The target is the microcystin LR degradation protein MlrC C-terminal domain-containing protein from Chlorogloea sp. CCALA 695, possibly a single domain of it.

Target sequence: MTVEIVSLSNKLTTGGTAVCKGILEFSNYSKDGETKTSLSYEGYGAAAVSLMNAGVYSNGIAIGYVDIVDRTPVFKINSFIHTGLPIVVAEEEFVMTTLG

Starting nanobody, numbered sequentially along the chain: QVQLQESGGGLVQPGGSLRLSCAASGFPIILYETGWFRQAPGKEREFVAASYAIRDRTNYADSVKGRFTISTDNAKNTVYLQMNSLNSGDTAVYYCAASRQYTDTRMGESLADYWGQGTQVTVSS

A model of the two together, with the target as the first chain:
């Protein structure tokens, strides 16, 4: 699932495993245009490290599954691949924009 | 189990202020675009204000810009509308709404998943 990470917090479990949690956002496409949807996520171990290294507002591919935690859907991220691809193309080539 | 409940409506003099509250239960508002619509007697329901808190984004109808402020308290799962400098044109039933999907424009009435029951605001001398 192609996503943007819009919030991120991290900690260690009691056993010392890295945990990264937050909110991600993904786009829905239809003939009527683009809408966006937010979803809570959790990543553990290597996935948490990948998320922390990518950081807030990173774009990437999240691989995992949706679970229900206390009546709230949560995307359990098994793997995160930071892509960083630019979104907007005019008449010219892709331009990667740094958001600062 | 999902509910939006508005409160804080009432009678106010022109130039006065009111704060509306919308308490959400059964879902976390941080995952939603939330907003306010209003309907005066004999008129179509119109957009007032919307917030998507995770991106720190707000949108307002032109008729309320500078006078109304939407905000959220994620810990209380509540959306607020601070209404200042009220005039007779603001008299309406105000509805809270929440949408799982959003756009970069104002909140789409047809995209709203949940609606409150409404609270009456009356501005008269």
């Amino acid at each position: 699932m192609t996503v943007e990470i819009v919030s991120l917090s991290n900690k260690l479990t009691t056993g010392g495993t890295a945990v990264c949690k937050g909110i991600l956002e993904f786009s829905n496409y239809s003939k009527d245009g683009e809408t966006k949807t937010s979803l809570s996520y959790e990543g553990y171990g290597a996935a948490a490290v990948s998320l922390m290294n990518a950081g807030v507002y990173s774009n990437g591919i999240a691989i995992g599954y949706v679970d229900i935690v206390d009546r709230t859907p949560v995307f359990k991220i098994n793997s995160f691949i930071h892509t960083g691809l630019p979104i907007v193309v005019a008449e010219e080539e892709f331009v990667m924009t740094t958001l600062g | 189990q999902v509910q939006l409940q508005e409160s804080g409506g009432g009678l106010v003099q022109p130039g006065g202020s009111l704060r509306l509250s919308c308490a959400a239960s059964g879902f976390p508002i941080i995952l939603y675009e939330t907003g306010w619509f209003r309907q005066a007697p004999g008129k179509e329901r119109e957009f007032v204000a919307a917030s998507y808190a995770i991106r720190d984004r707000t949108n307002y109808a032109d008729s309320v810009k500078g006078r109304f402020t939407i905000s959220t308290d994620n810990a209380k799962n509540t959306v607020y509308l601070q209404m200042n400098s009220l005039n007779s044109g603001d008299t309406a039933v105000y509805y809270c709404a929440a949408s799982r999907q959003y756009t970069d424009t104002r909140m789409g009435e047809s995209l709203a998943d949940y609606w409150g029951q409404g609270t009456q605001v009356t501005v008269s001398s």

All structures and outcomes here come from a prediction model, not from measurement, and real binding may differ.

## Trial 1

I54D+R100H+Q101I is predicted to be strongly deleterious, and the variant cannot be placed reliably on the target. In the starting binder, CDR2 residue Ile54 rests against target Val6 and Ile23. In CDR3, Arg100 hydrogen-bonds to the backbone of target Ser38, and Gln101 to target Thr35. A charged aspartate probably suits the hydrophobic patch poorly, though any of the mutations could contribute.

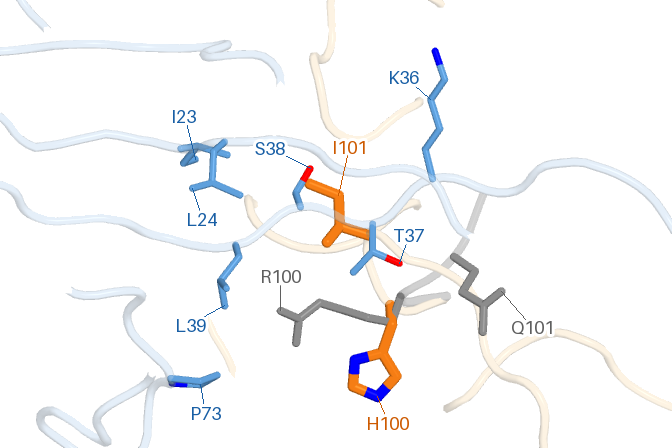
R100H and Q101I are overlaid on the earlier pose near target Thr37 and Ser38, with old side chains gray, new ones orange and target residues blue. Throughout, dashed lines are the polar contacts of just the one model drawn; the description keeps to bonds found in a majority of the models.

## Trial 2

With L31Y+Y52S+Y102R, computed binding drops sharply and no dependable pose emerges. The binder's original Leu31, in CDR1, nestles against target Ile23, Ser38 and Leu39. Its Tyr52 and Tyr102 both hydrogen-bond to target Glu25. Serine may be too short and arginine too flexible to stand in for these tyrosines, while a ring at 31 may crowd the surface.

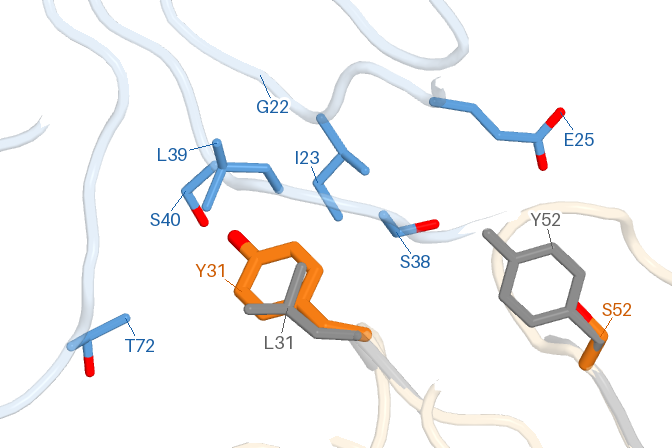
L31Y and Y52S are overlaid on the earlier pose beside target Ile23, Glu25 and Ser38.

## Trial 3

I54P+R55P+Y102W is predicted to be very harmful, leaving the binding geometry uncertain. It removes the binder's Arg55, which forms salt bridges with target Glu4 and Glu25, and the hydroxyl of its Tyr102. Consecutive prolines offer no charge to those glutamates and could also distort CDR2.

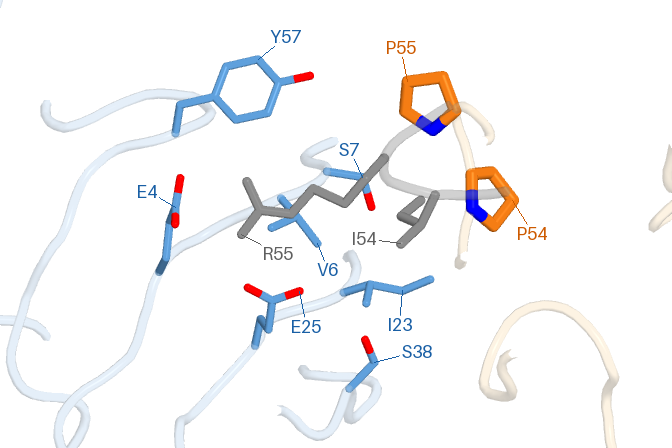
I54P and R55P are overlaid on the earlier pose near target Glu4, Val6 and Glu25.

## Trial 4

Computed binding falls steeply with Y52F+R100Y+Y102L, and the model settles on no trustworthy arrangement. Phenylalanine and leucine lack the hydroxyls that binder Tyr52 and Tyr102 present to target Glu25. Leaving a carboxylate short of partners at an interface is a plausible cost, although the effect of replacing binder Arg100 cannot be separated from it.

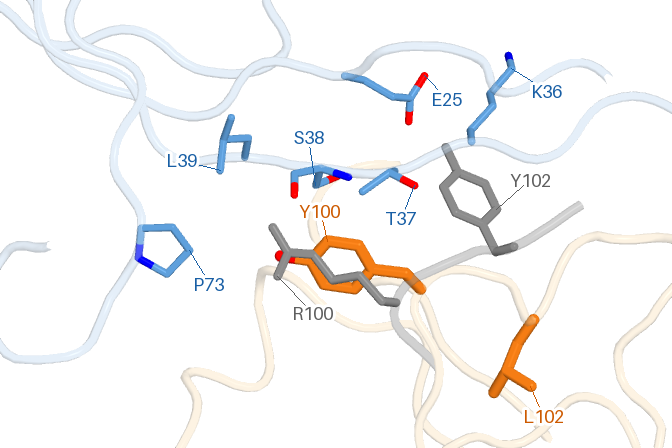
R100Y and Y102L are overlaid on the earlier pose along target Lys36, Thr37 and Ser38.

## Trial 5

The prediction for P28Y+R55N+Q101L is strongly deleterious, with no reliable pose to inspect. Binder Pro28 originally lies against target Thr72, and binder Gln101 hydrogen-bonds to target Thr35, which a leucine side chain cannot do. The likelier problem is Asn55, too short and uncharged to reproduce arginine's salt bridges.

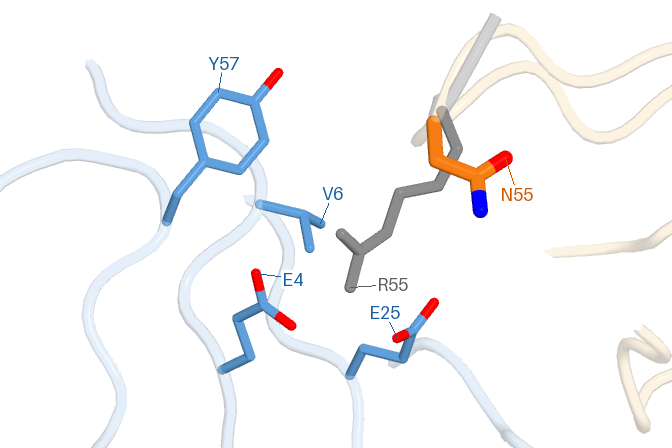
R55N is overlaid on the earlier pose, facing target Glu4 and Glu25.

## Trial 6

R55I+T103K+L111I sends computed binding far down, and the variant's placement is unresolved. Binder Thr103 and Leu111 only graze the target around Thr35, so they have little contact to lose. Suspicion falls mainly on isoleucine at 55, which replaces the positive partner of target Glu4 and Glu25 with a hydrocarbon. The starting design remains the current lead.

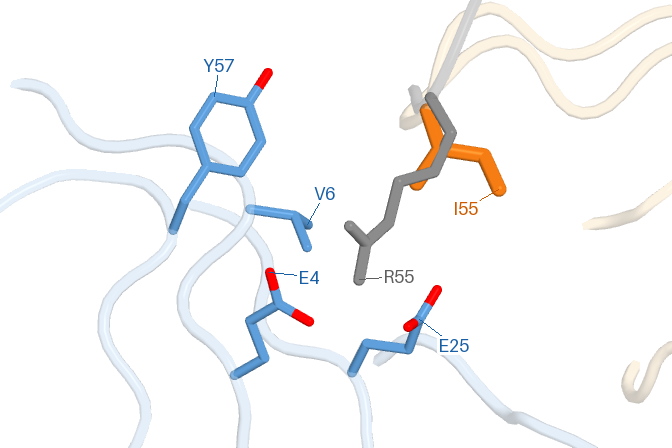
R55I is overlaid on the earlier pose near target Glu4, Val6 and Glu25.

## Trial 7

I54A+D104Y+G108R is predicted to be beneficial and becomes the current lead. Binder Asp104 made no lasting contact, whereas Tyr104 hydrogen-bonds to target Glu25 and lies against both Glu25 and Lys36. Trading a negative charge for a hydrogen-bond donor near that glutamate may explain much of the gain, though no variant isolates it. Binder Ala54 keeps target Ile23 but gives up Val6, and the new Arg108 just brushes target Asp32 and Thr35.

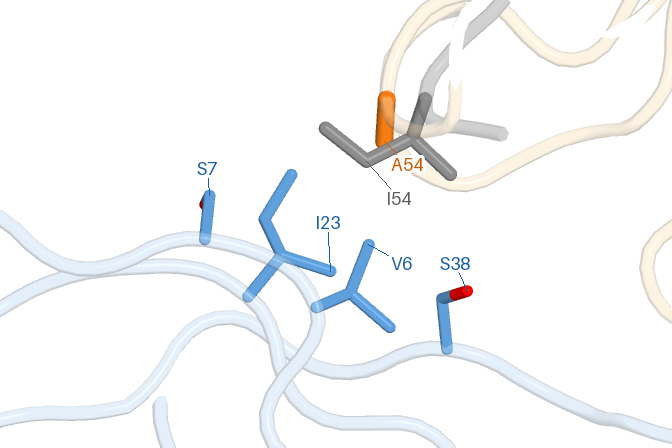
I54A is shown beside target Val6 and Ile23.

## Trial 8

For R55Y+T103Q+R108Q, the predicted effect is very harmful. Binder Tyr55 hydrogen-bonds to target Glu4 and contacts Val6, Glu25 and Tyr57, but the salt bridges are gone. Binder Gln103 adds a hydrogen bond to the backbone of target Glu34, while Gln108 loses arginine's faint contact. The result suggests that neutral contacts are a poor substitute for positive charge on this acidic surface.

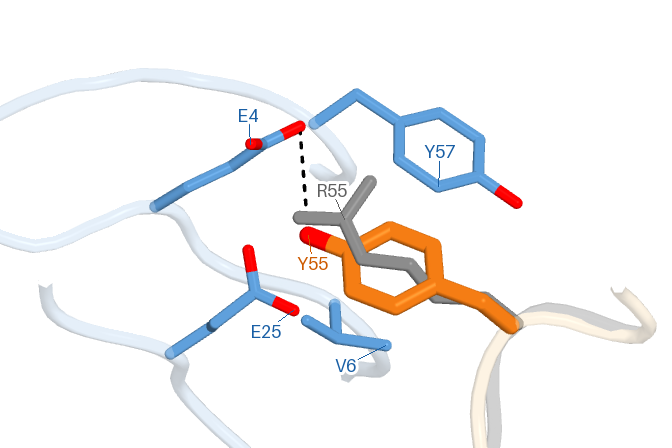
R55Y is shown among target Glu4, Val6, Glu25 and Tyr57.

## Trial 9

Computed binding goes down with R100I+Y102Q+R108K. Binder Gln102 preserves the backbone pairing with target Lys36 and a hydrogen bond to Ser38, but loses tyrosine's bond to Glu25 and its packing against Glu25 and Thr37. Binder Ile100 gives up the bond to the target's Ser38 backbone and bonds to Thr37 through its own backbone. Binder Lys108 reaches the backbone of target Asp32, yet these gains apparently do not cover the losses.

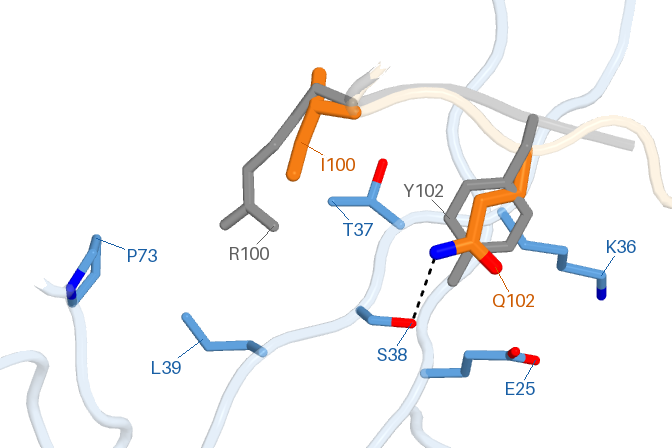
Y102Q and R100I are shown with target Glu25, Lys36, Thr37 and Ser38.

## Trial 10

R55N+Y102W+T103N is predicted to be deleterious. Binder Asn55 forms no salt bridge and only skims target Val6 and Tyr57. Binder Trp102 still covers target Lys36 and Thr37, but without tyrosine's hydrogen bonds to Glu25 and Ser38, so ring bulk alone seems insufficient. Binder Asn103 slips off target Thr35, and binder Tyr52 also loses its bond to target Ser38.

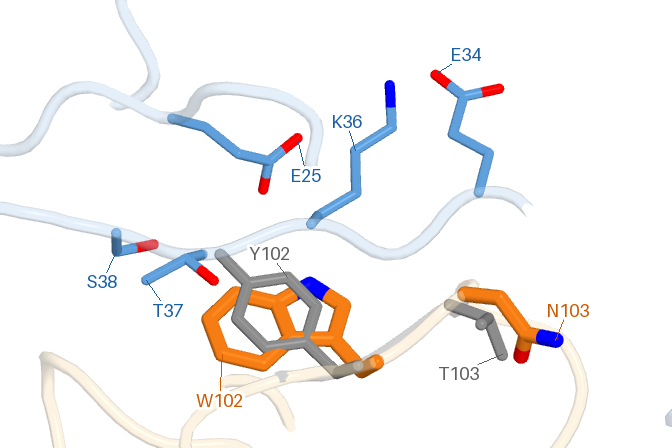
Y102W and T103N are shown near target Glu25, Glu34 and Lys36, with the old binder laid onto the new pose.

## Trial 11

With S99A+R100K+Q101R, computed binding goes up, and all these mutations join the current lead. Binder Lys100 retains arginine's contact with target Thr37 and its bond to the Ser38 backbone, and adds a bond from its own backbone to Thr37. Binder Arg101 exchanges glutamine's hydrogen bond to target Thr35 for packing against Asn28. Binder position 99 has no stable contact either way. CDR3 may sit better along the target strand, but the credit cannot be divided.

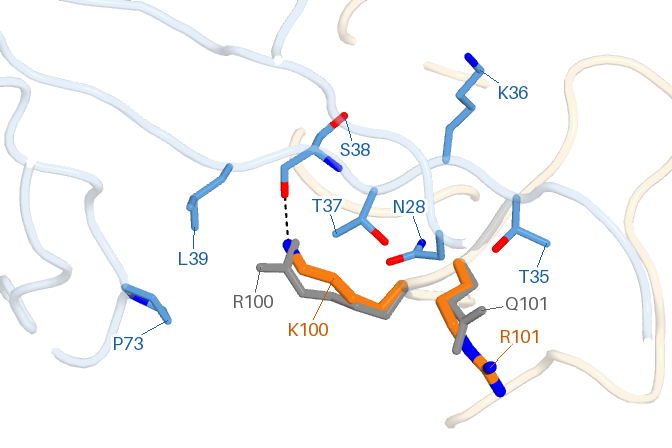
R100K and Q101R are shown with target Asn28, Thr35, Thr37 and Ser38.

## Trial 12

R55K+Y102F+Y104S comes out as harmful in the prediction. Binder Lys55 keeps the salt bridges, which points to CDR3 as the likelier cause. There, Phe102 cannot hydrogen-bond to target Glu25 or Ser38, and Ser104 no longer reaches the target. The binder also loses the Lys100 backbone bond and the Arg101 packing. New bonds from binder Leu31 to target Ser38 and from binder Tyr52 to target Glu25 do not appear to compensate.

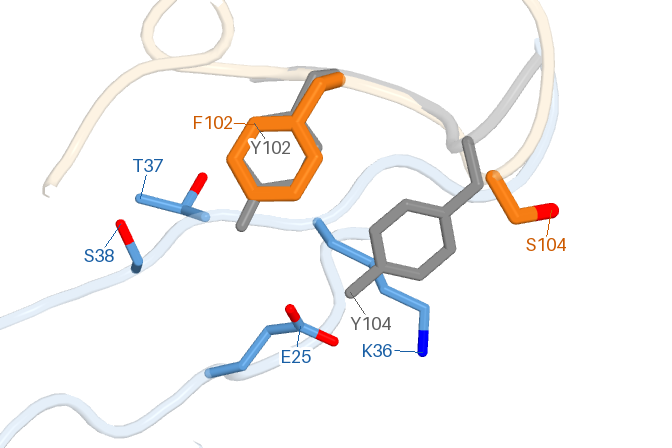
Y102F and Y104S are shown near target Glu25, Lys36 and Ser38.

## Trial 13

P28I+Y102S+T103M is predicted to be severely deleterious, and no credible pose is found. Binder Pro28 and Thr103 touch the target only lightly in the current lead. Binder Tyr102, by contrast, spans target Glu25, Lys36, Thr37 and Ser38, so shrinking it to serine probably hollows out the middle of the interface.

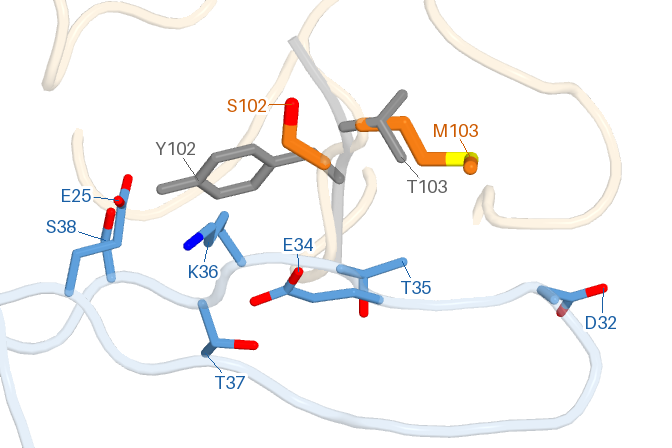
Y102S and T103M are overlaid on the earlier pose near target Glu25, Thr35 and Lys36.

## Trial 14

Y52L+D56G+T105G is predicted to be helpful and is carried forward as the current lead. None of these binder positions holds a steady target contact before or after, as Tyr52 has by now lost its early hydrogen bonds. Binder Tyr104 regains packing against target Glu25, but the contacts otherwise leave the gain unexplained. The glycines might let the loops settle, and removing binder Asp56 might ease repulsion from the target's acidic residues.

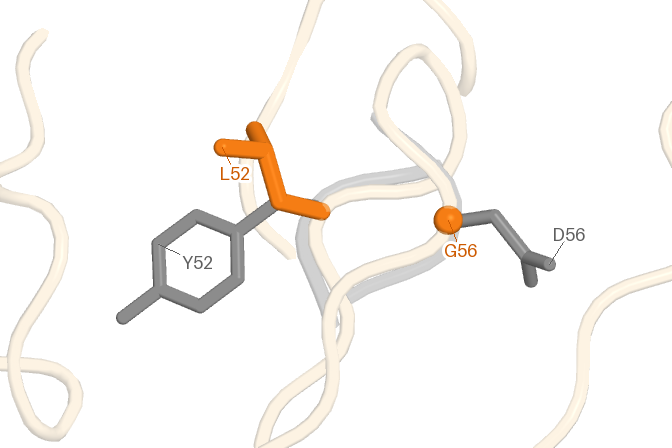
Y52L and D56G are shown, with no target residue close enough to be drawn.

## Trial 15

Computed binding goes down heavily with I30L+Y102L+R108P. Binder Leu30 meets target Ile23 as isoleucine does. Binder Leu102 keeps tyrosine's packing and backbone pairing but not its hydrogen bonds to target Glu25 and Ser38, which again suggests that the hydroxyl matters. Binder Pro108 makes no lasting contact and may also bend CDR3, where Lys100 loses its backbone bond to target Thr37.

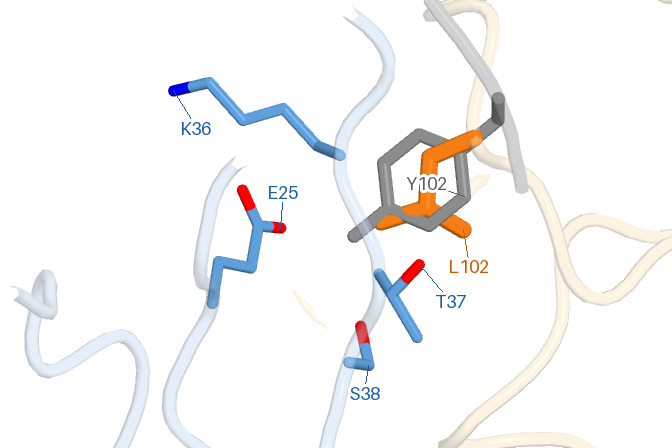
Y102L is shown against target Glu25, Lys36, Thr37 and Ser38.

## Trial 16

I30Y+A54Y+L111V is predicted to be highly harmful. Binder Tyr30 stays on target Ile23, and Tyr54 extends to target Val6 and Ser38 and hydrogen-bonds to Glu25. Binder Leu31 gains a backbone bond to target Ser38, while Val111 loses a marginal contact. However, binder Tyr102 loses its packing on target Glu25 and its bond to Ser38. The added rings may crowd the site and displace a more valuable residue.

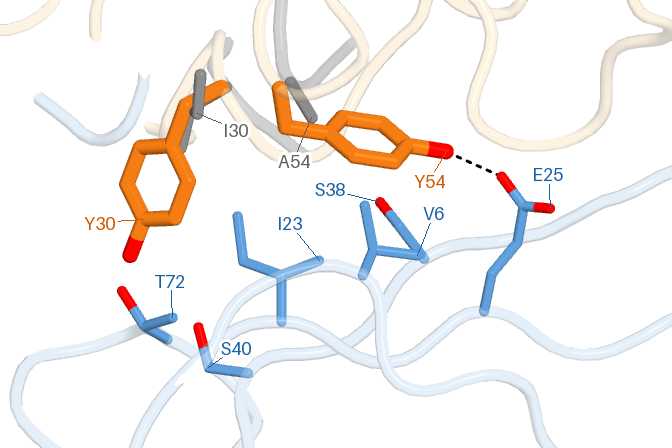
A54Y and I30Y are shown around target Val6, Ile23, Glu25 and Ser38.

## Trial 17

R55N+Y102W+Y104H brings a large fall in computed binding, and the model cannot position the variant with confidence. In the current lead, binder Arg55, Tyr102 and Tyr104 all engage target Glu25. Replacing the charge and the hydroxyls together probably dismantles that network.

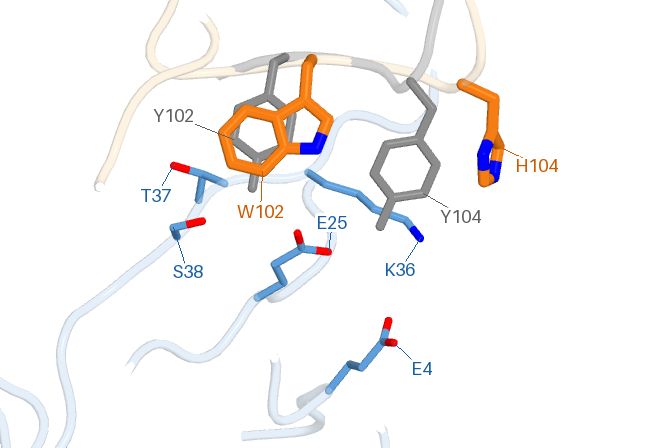
Y102W and Y104H are overlaid on the earlier pose near target Glu25 and Lys36.

## What the target wants

The best design overall comes from trial 14 and carries Y52L+I54A+D56G+S99A+R100K+Q101R+D104Y+T105G+G108R. Its predicted binding is far better than the starting design's, and its interface is modelled with confidence.

Final sequence: QVQLQESGGGLVQPGGSLRLSCAASGFPIILYETGWFRQAPGKEREFVAASLAARGRTNYADSVKGRFTISTDNAKNTVYLQMNSLNSGDTAVYYCAAAKRYTYGRMRESLADYWGQGTQVTVSS

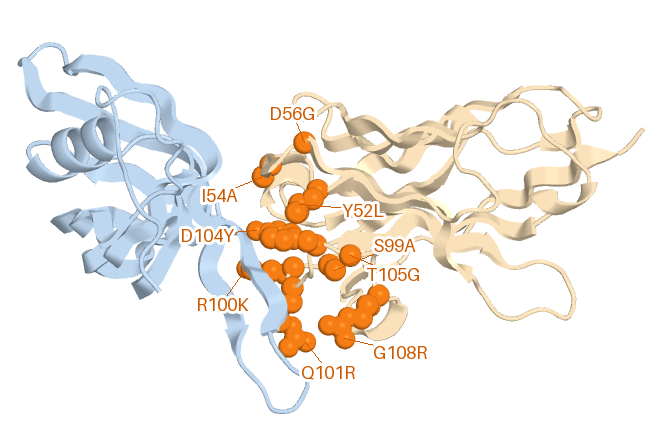
The final complex is shown with the target pale blue, the binder pale orange and side chains that differ from the start as orange spheres.

The predictions favor a binder that surrounds target Glu25 with positive charge and hydrogen-bond donors. Binder position 55 suits arginine, which bridges target Glu4 and Glu25; lysine makes the same bridges but appears only in a variant that fares worse. Positions 102 and 104 suit tyrosine, whose hydroxyl reaches target Glu25 while the ring lies against Lys36. Binder Tyr102 also pairs backbones with target Lys36 and bonds to Ser38.

Around this core, the predictions favor compact hydrophobic residues near target Ile23, namely binder Ile30, Leu31 and Ala54. Long basic side chains at binder positions 100 and 101 fit against target Thr37 and Asn28.

Because mutations always come in groups, these preferences are inferences. The changes to avoid appear to be removing the charge at binder position 55, replacing Tyr102 or Tyr104, and putting large rings beside target Ile23, where added contacts do not translate into better predicted binding.